Mutating a minibinder against endonuclease 8-like 3

The target is a partial sequence, possibly a single domain, of endonuclease 8-like 3 from Paramuricea clavata: MECLHGKPAANSTTSNGSFWFCGQNPSCNFFCTEDEGYMYEKAITAWRCTEQPHPRCDGHHKLAKMCVVKNLMNVNYGRPFFVCGEKAKPCSFWMWGDVQPLAKPECRHGLPCAIRKVKKEGLNKDRLFFCCPNDKESTCRFFEWAPDEELGFFQTVNFSKEPLEKQSCNKNNYLATKFMHDFANELKL

The starting binder is an 87-residue protein with three helices: SLRSQSARQYKGLSQRLIKLMRDLVRDLKNNGFPPHLIREMQGLIRKLEKEMYDLRNSKSAAKWFQLIKAMIRVAKQMYQIVIKANQ

Predicted structure:
Amino acid sequence: MECLHGKPAANSTTSNGSFWFCGQNPSCNFFCTEDEGYMYEKAITAWRCTEQPHPRCDGHHKLAKMCVVKNLMNVNYGRPFFVCGEKAKPCSFWMWGDVQPLAKPECRHGLPCAIRKVKKEGLNKDRLFFCCPNDKESTCRFFEWAPDEELGFFQTVNFSKEPLEKQSCNKNNYLATKFMHDFANELKL
Amino acid sequence: SLRSQSARQYKGLSQRLIKLMRDLVRDLKNNGFPPHLIREMQGLIRKLEKEMYDLRNSKSAAKWFQLIKAMIRVAKQMYQIVIKANQ
């Protein structure tokens, strides 16, 4: 397992289980449980395909933390994204980790917008929008829907090189996995 | 890259992607996958086929690329329908 630096990650075992983390100084903020390791390996590989440097958050200019979508029912399950790496007062920094960054509009202050996700239940839940990066006390209230989910390297990494016979003992799961593999390969135009 | 293709190239890609979707549904049906889920996936494919037909004479690469993005979303949905059916 490697961290985002591309160096061997540290491992630790506690009574709550084993986990991987960045052992470098300064830290790249990589952290996952051992059970998540396979998912994070694919996520990091997808990010590396973008050929972009490890992003820094807009509010603190600190190395962002990579996360993955952990909801099994989400169509983006396992897809990497970056959030603010500051633990005390995290800013609203957010971006997909497997696509080239979109050009962000400026808010009314002339600052590059933050990208946030609608949390409220309803038709727009999980929809991305651009907004003022400042705190509520200083916000200019800028709002613009971000473009729909961009195409990413995650689909290519997740489905293109897995041995098909290792992934399923169920014929229907095999058929769906092969389909995603072939579909991802067509997108490599 | 995928984002820098012509309308003709996106049209050809769309045709190949829709064929993969139809082949998956056929193979699942032949393997006894639940008929109501087969109908759901067929419905998604028919919506994509209608959009392809509506764009058939369009020279707009942007419109064709939006269809490619919709096909990616439908492919992910079809995958999840199959995986969930086995849980």

The site centers on a helical stretch of the target that presents L175, A176, F179, M180, F183 and L187, with asparagines at one end and E186 near the other. The binder lays its first and third helices against this surface and also reaches the target's L151.

None of these binders has been made or tested, so every structure and outcome is a prediction. Each mutant is built on and compared with the reference, the best binder so far, beginning with the starting sequence.

1. Is this binder improved by L17A/V82L? L17, in helix 1, rests against the target's F183 and E186, and V82, in helix 3, against its N172 and A176. Result: it appears not; predicted binding worsens. A17 keeps only target F183, and L82 only target A176. Alanine probably leaves a gap, and leucine may be too bulky for its spot, though either could explain the loss.

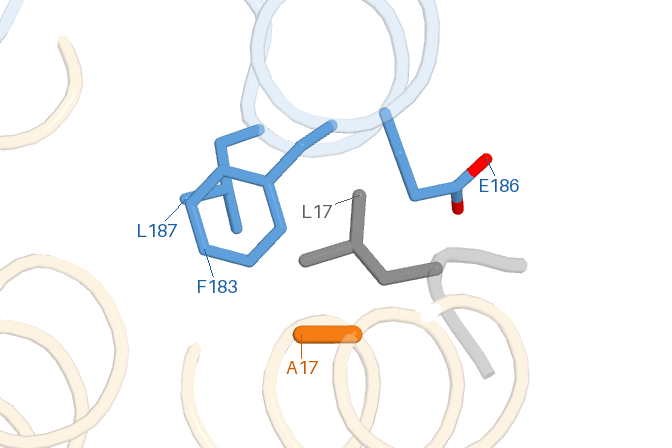
L17A beside target F183, E186 and L187, with the old side chain gray, the new one orange and target residues blue. Throughout, dashed lines are the polar contacts of just the one model drawn; a bond that most other predictions lack is treated as absent in the text.

2. Does the F33E/I83E variant lose predicted affinity for the target? F33, in a loop, touches target N172, and I83, in helix 3, touches target N173. Result: no, affinity is about preserved in the model, and the reference stays. The binder shifts, with E33 hydrogen bonding to target N172 and E83 forming a salt bridge with target K42. These gains may offset the hydrogen bonds that binder N86 loses to target N170 and N173.

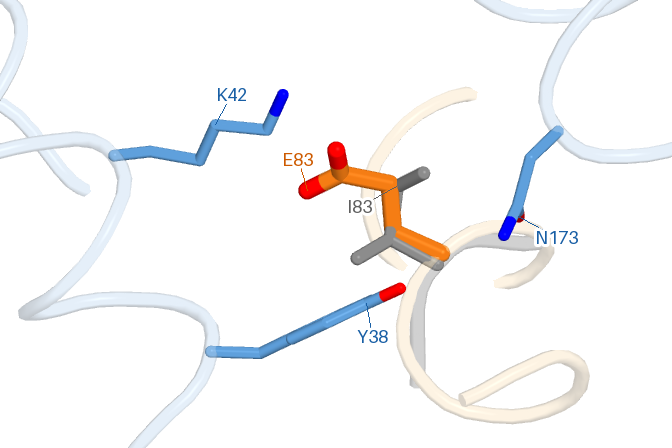
I83E with target Y38, K42 and N173, the old binder overlaid on the new pose.

3. Is the I72V/Y79I variant predicted to be a stronger binder? Both positions are in helix 3, where I72 meets the target's L151, F183 and L187, and Y79 its A176 and M180. Result: yes, it is modelled as stronger and becomes the reference. V72 keeps those partners and adds target E150 and F154, while I79 sits among target V75, F154, F179 and M180. Binder K76 also gains a salt bridge to target E150. The smaller side chains plausibly let the helix settle into this hydrophobic patch.

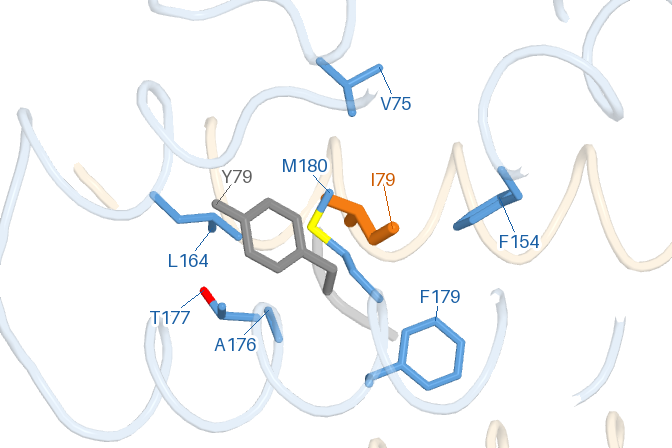
Y79I among target residues including V75, F154, A176, F179 and M180.

4. Is this binder improved by L44Q/L48M? These helix 2 leucines lie against a target loop, L44 at G122 and L48 at L123. Result: it appears not; computed binding worsens. Neither replacement holds a steady contact, and binder K47 also leaves target L123. Polar glutamine and flexible methionine may support the loop less well than leucines do.

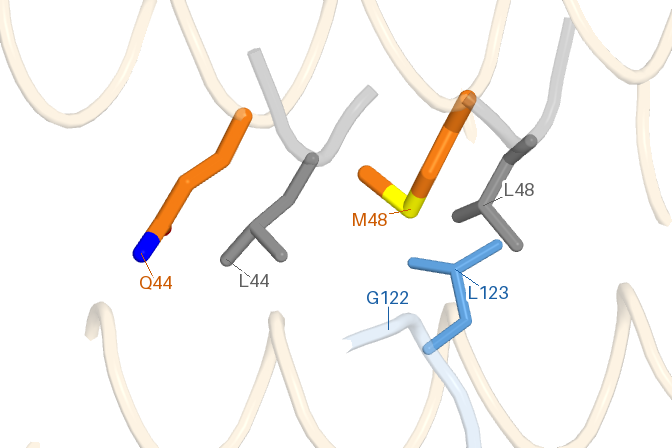
L44Q and L48M with target G122 and L123.

5. Does the R16E/E40M variant lose predicted affinity? R16, in helix 1, forms a salt bridge with target E186, while E40, in helix 2, sits near the like-charged target E121. Result: yes, a great deal is lost in the model. The binder shifts, M40 finds no steady partner, and E16 puts a negative charge beside target E186. Turning attraction into repulsion probably outweighs any relief at position 40.

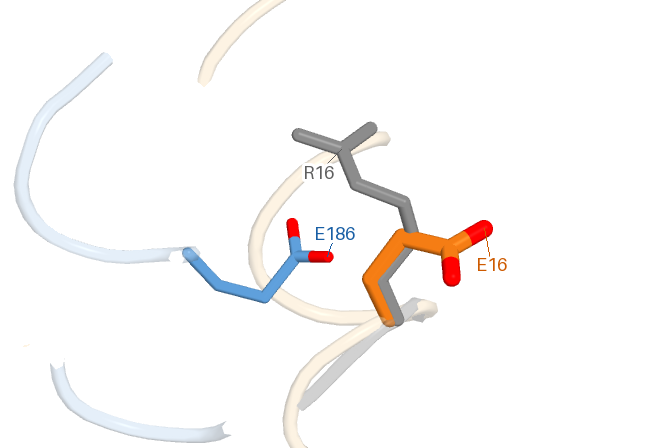
R16E with target E186, the old binder overlaid on the new pose.

6. Is the F33M/R73K variant predicted to be a stronger binder? F33 touches target N172. R73, in helix 3, forms a salt bridge with the target's D148, hydrogen bonds to its L123 backbone and lies against its R127 and E150. Result: no, it is modelled as weaker. M33 only grazes target N172, and K73 has no lasting contact. Lysine keeps the charge but lacks arginine's broad guanidinium group, which may be needed to engage several partners at once.

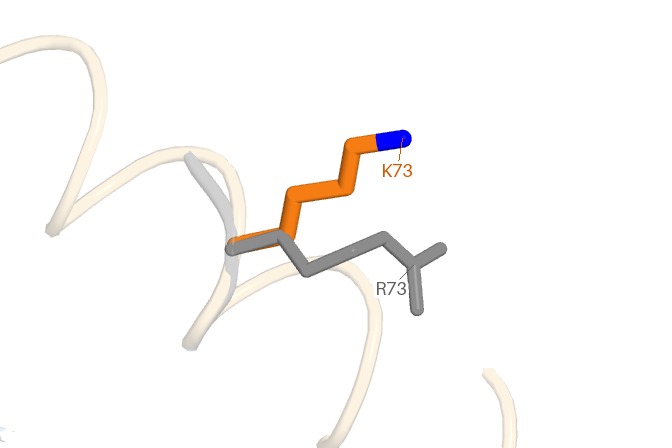
R73K, the old binder overlaid on the new pose, with no target residue close enough to draw.

7. Is this binder improved by I68Y/N86T? In helix 3, I68 brushes target L187, while N86 touches target Q167 and hydrogen bonds to target N173. Result: it appears not; predicted binding worsens sharply. The mutant cannot be placed reliably on the target, so there are no new contacts to interpret. Tyrosine could crowd the interface, or threonine could be too short for the hydrogen bond, but both are guesses.

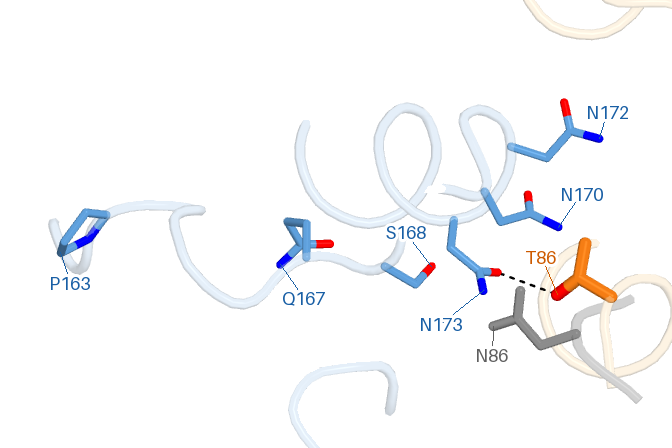
N86T with target residues including Q167, N170, N172 and N173.

8. Does the L24F/I79Y variant lose predicted affinity? L24, in helix 1, contacts the target's L175 and F179, and I79 its V75, F154, F179 and M180. Result: yes, affinity is lost in the model. F24 adds target A176, but Y79 returns to its original partners, target A176 and M180, and binder V72 and A75 lose target F154. This suggests that tyrosine holds helix 3 away from the patch, although F24 may share the blame.

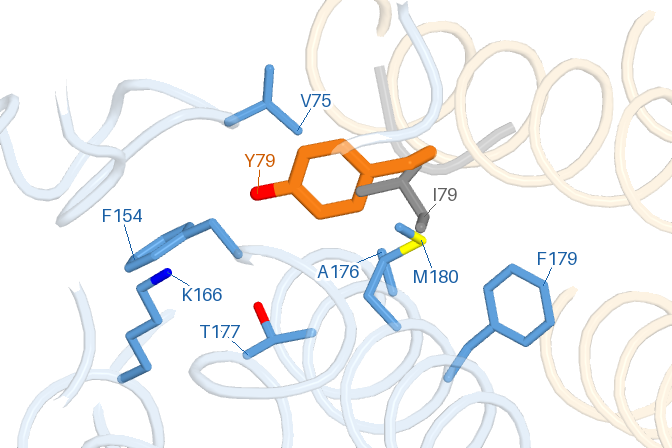
I79Y among target residues including V75, F154, A176, F179 and M180.

9. Is the K47V/R73Q variant predicted to be a stronger binder? K47, in helix 2, leans on target L123, and R73 links that residue's backbone to target D148. Result: no, it is modelled as weaker. The binder moves, V47 has no steady contact, and Q73 touches target V75 instead. Neutral glutamine cannot make the salt bridge, and helix 2 loses contacts with target G122 and L123, so both mutations may contribute.

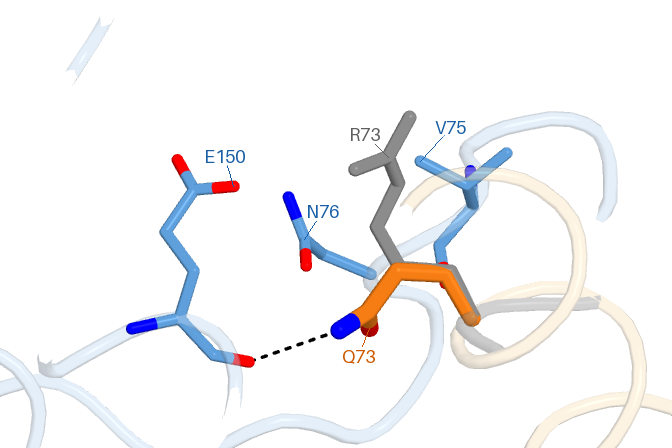
R73Q with target V75, N76 and E150, the old binder overlaid on the new pose.

10. Is this binder improved by R3E/K84P? R3, in the opening loop, just reaches target L151, and K84, late in helix 3, skims target M73. Result: it appears not; computed binding is far worse. Neither new residue holds a contact, the pose changes, and binder L2 leaves target L151 and L187. The faint original contacts hardly explain so large a drop. Proline may distort the helix, or glutamate may be repelled by target acids such as D148.

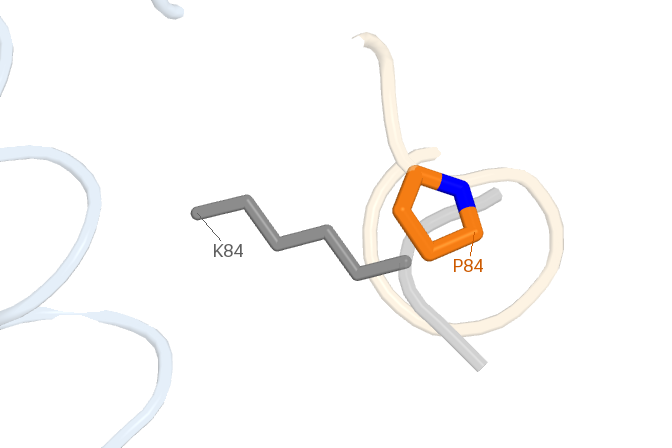
K84P, the old binder overlaid on the new pose, with no target residue close enough to draw.

11. Does the R16S/I79Q variant lose predicted affinity? R16 pairs with target E186, and I79 sits among target V75, F154, F179 and M180. Result: yes, affinity is lost in the model. S16 scarcely reaches target E186, and Q79 retains only target M180. Losing a salt bridge and placing a polar amide in a hydrophobic patch are both plausible costs.

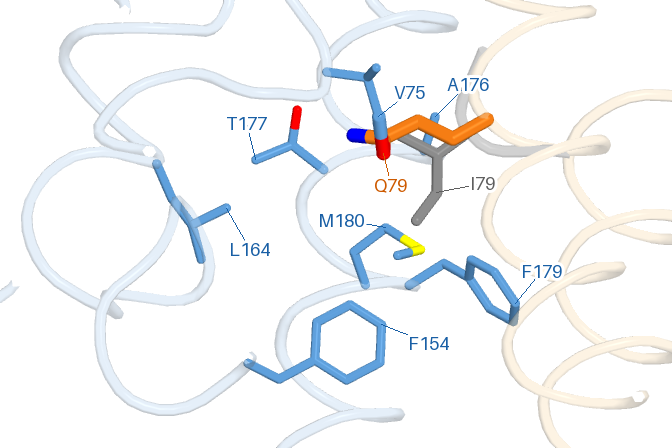
I79Q among target residues including V75, F154, F179 and M180.

12. Is the L44M/V72I variant predicted to be a stronger binder? L44 touches the target's G122, and V72 its E150, L151, F154, F183 and L187. Result: no, it is modelled as weaker. I72 keeps all of valine's partners, whereas M44 has no stable contact and binder K47 loses target L123. The contacts point toward position 44, though a poorer fit at 72 remains possible.

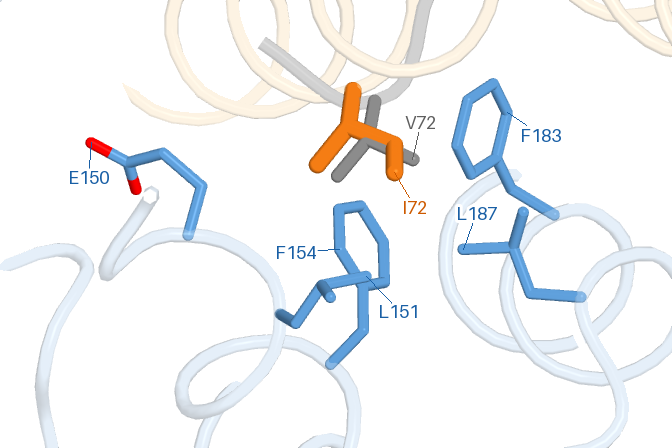
V72I with target E150, L151, F154, F183 and L187.

13. Is this binder improved by L28A/F33Y? L28, in helix 1, lies against target N172 and L175, and F33 adjoins the same asparagine. Result: it appears not; predicted binding falls steeply. The binder shifts, A28 keeps only a glancing contact with target L175, and Y33 moves onto that leucine. Removing L28's bulk probably undermines this end of the interface, and tyrosine does not appear to compensate.

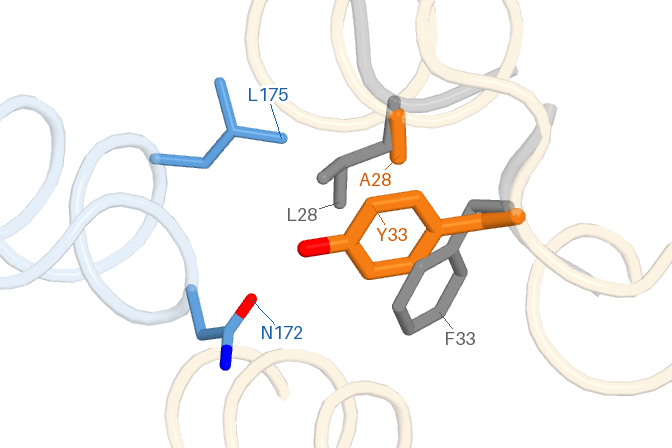
F33Y and L28A with target N172 and L175, the old binder overlaid on the new pose.

14. Does the R3F/M71V variant lose predicted affinity? R3 lightly touches target L151, and M71, in helix 3, lightly touches target F183. Result: yes, affinity is lost in the model. Both replacements gain contacts, F3 with target F153 and V71 with target F183. However, binder L20 loses target F183 and binder L44 loses target G122, so the local gains may disturb packing elsewhere.

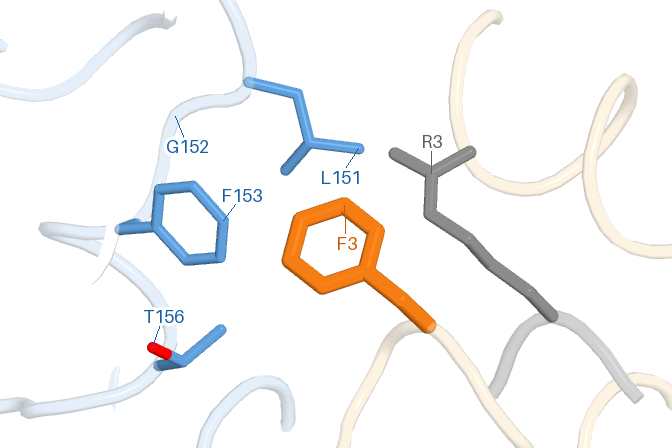
R3F with target L151, G152, F153 and T156.

15. Is the K69A/V72M variant predicted to be a stronger binder? K69, in helix 3, rests on the target's D148 and L151, and V72 on its E150, L151, F154, F183 and L187. Result: yes, it is modelled as stronger and becomes the reference. M72 keeps the same partners, A69 only brushes target D148, and binder K76 loses its salt bridge to target E150. These contacts do not explain the gain. Flexible methionine may fill the pocket better, but removing the lysine could also help.

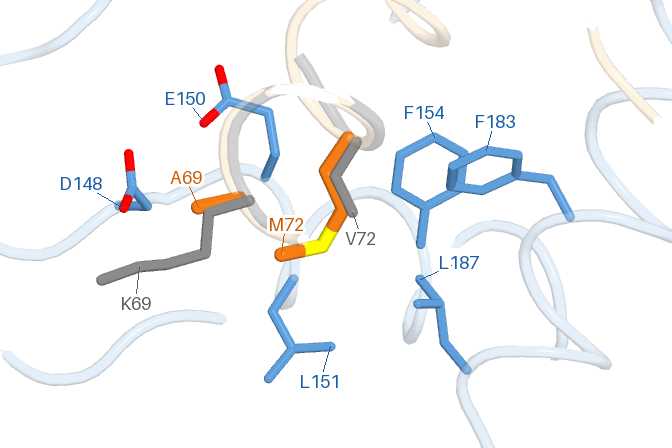
V72M and K69A with target D148, E150, L151, F154, F183 and L187.

16. Is this binder improved by L44A/V82A? L44 contacts the target's G122, and V82 its N172 and A176. Result: it appears not; computed binding is much worse. The binder repositions, with A44 against target L123 and A82 only grazing valine's old partners. Binder E51 gains a salt bridge to target R127, but binder L2 loses target L151 and L187. The alanines probably leave too little bulk to hold the original pose.

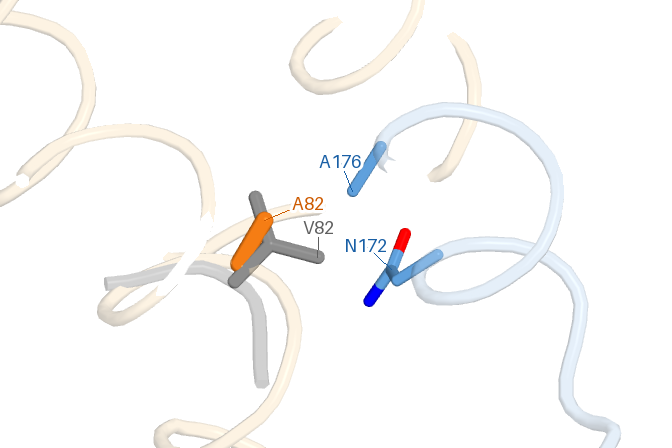
V82A with target N172 and A176, the old binder overlaid on the new pose.

17. Does the I68T/M72R variant lose predicted affinity? I68 brushes the target's L187, and M72 nestles among its E150, L151, F154, F183 and L187. Result: yes, the modelled loss is large. T68 has no steady contact, and R72 keeps only target F183 and L187. A charge in this mostly hydrophobic pocket is the likely problem, though threonine may add to it.

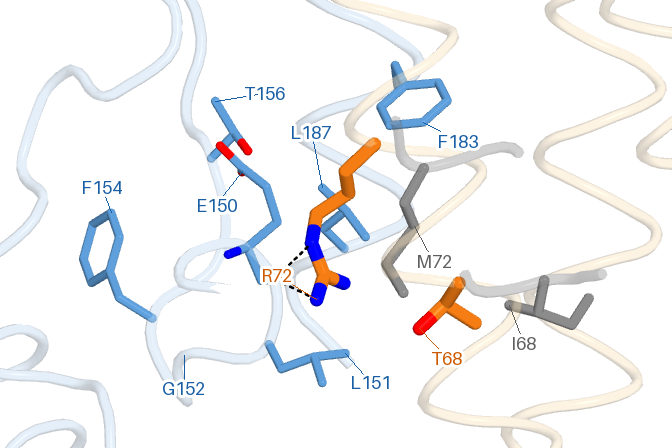
M72R and I68T with target residues including E150, L151, F154, F183 and L187.

The best design overall comes from mutant 15 and differs from the start by K69A/I72M/Y79I. It is predicted to bind far better than the starting binder, with a confidently modelled interface.

Its sequence is: SLRSQSARQYKGLSQRLIKLMRDLVRDLKNNGFPPHLIREMQGLIRKLEKEMYDLRNSKSAAKWFQLIAAMMRVAKQMIQIVIKANQ

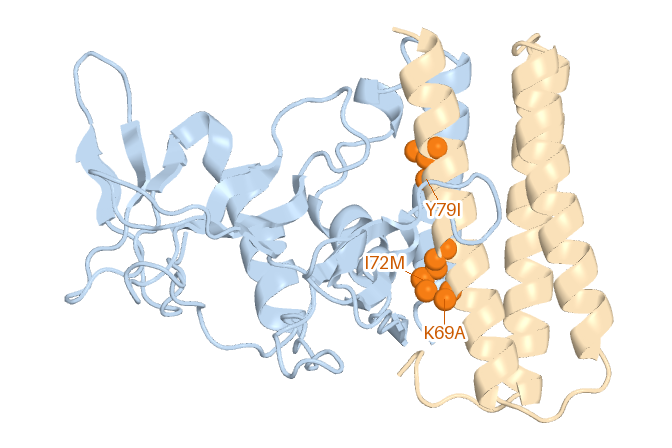
The final complex, with the target pale blue, the binder pale orange and the side chains that differ from the start as orange spheres.

What does this target want from a binder? Mutations came in pairs, so preferences at single positions are inferences. The predictions favor hydrophobic cover for the target's L175, F179 and F183, supplied by binder L17, L20, M21, L24, L28 and A75. They favor methionine at binder position 72, against target L151, F154, F183 and L187, in the company of A69. Position 79 does best with isoleucine beside target V75, F179 and M180, and position 82 with valine beside target A176.

Around that core, the predictions favor binder R16 for target E186, binder R73 for target D148 and the L123 backbone, and binder N86 for target N173. Binder leucines at 44 and 48 suit the target's G122 and L123 loop. They disfavor a charge at binder position 72, tyrosine or glutamine at 79, an acid facing target E186, proline in helix 3, and trimming binder positions 17, 28, 44 or 82 to alanine.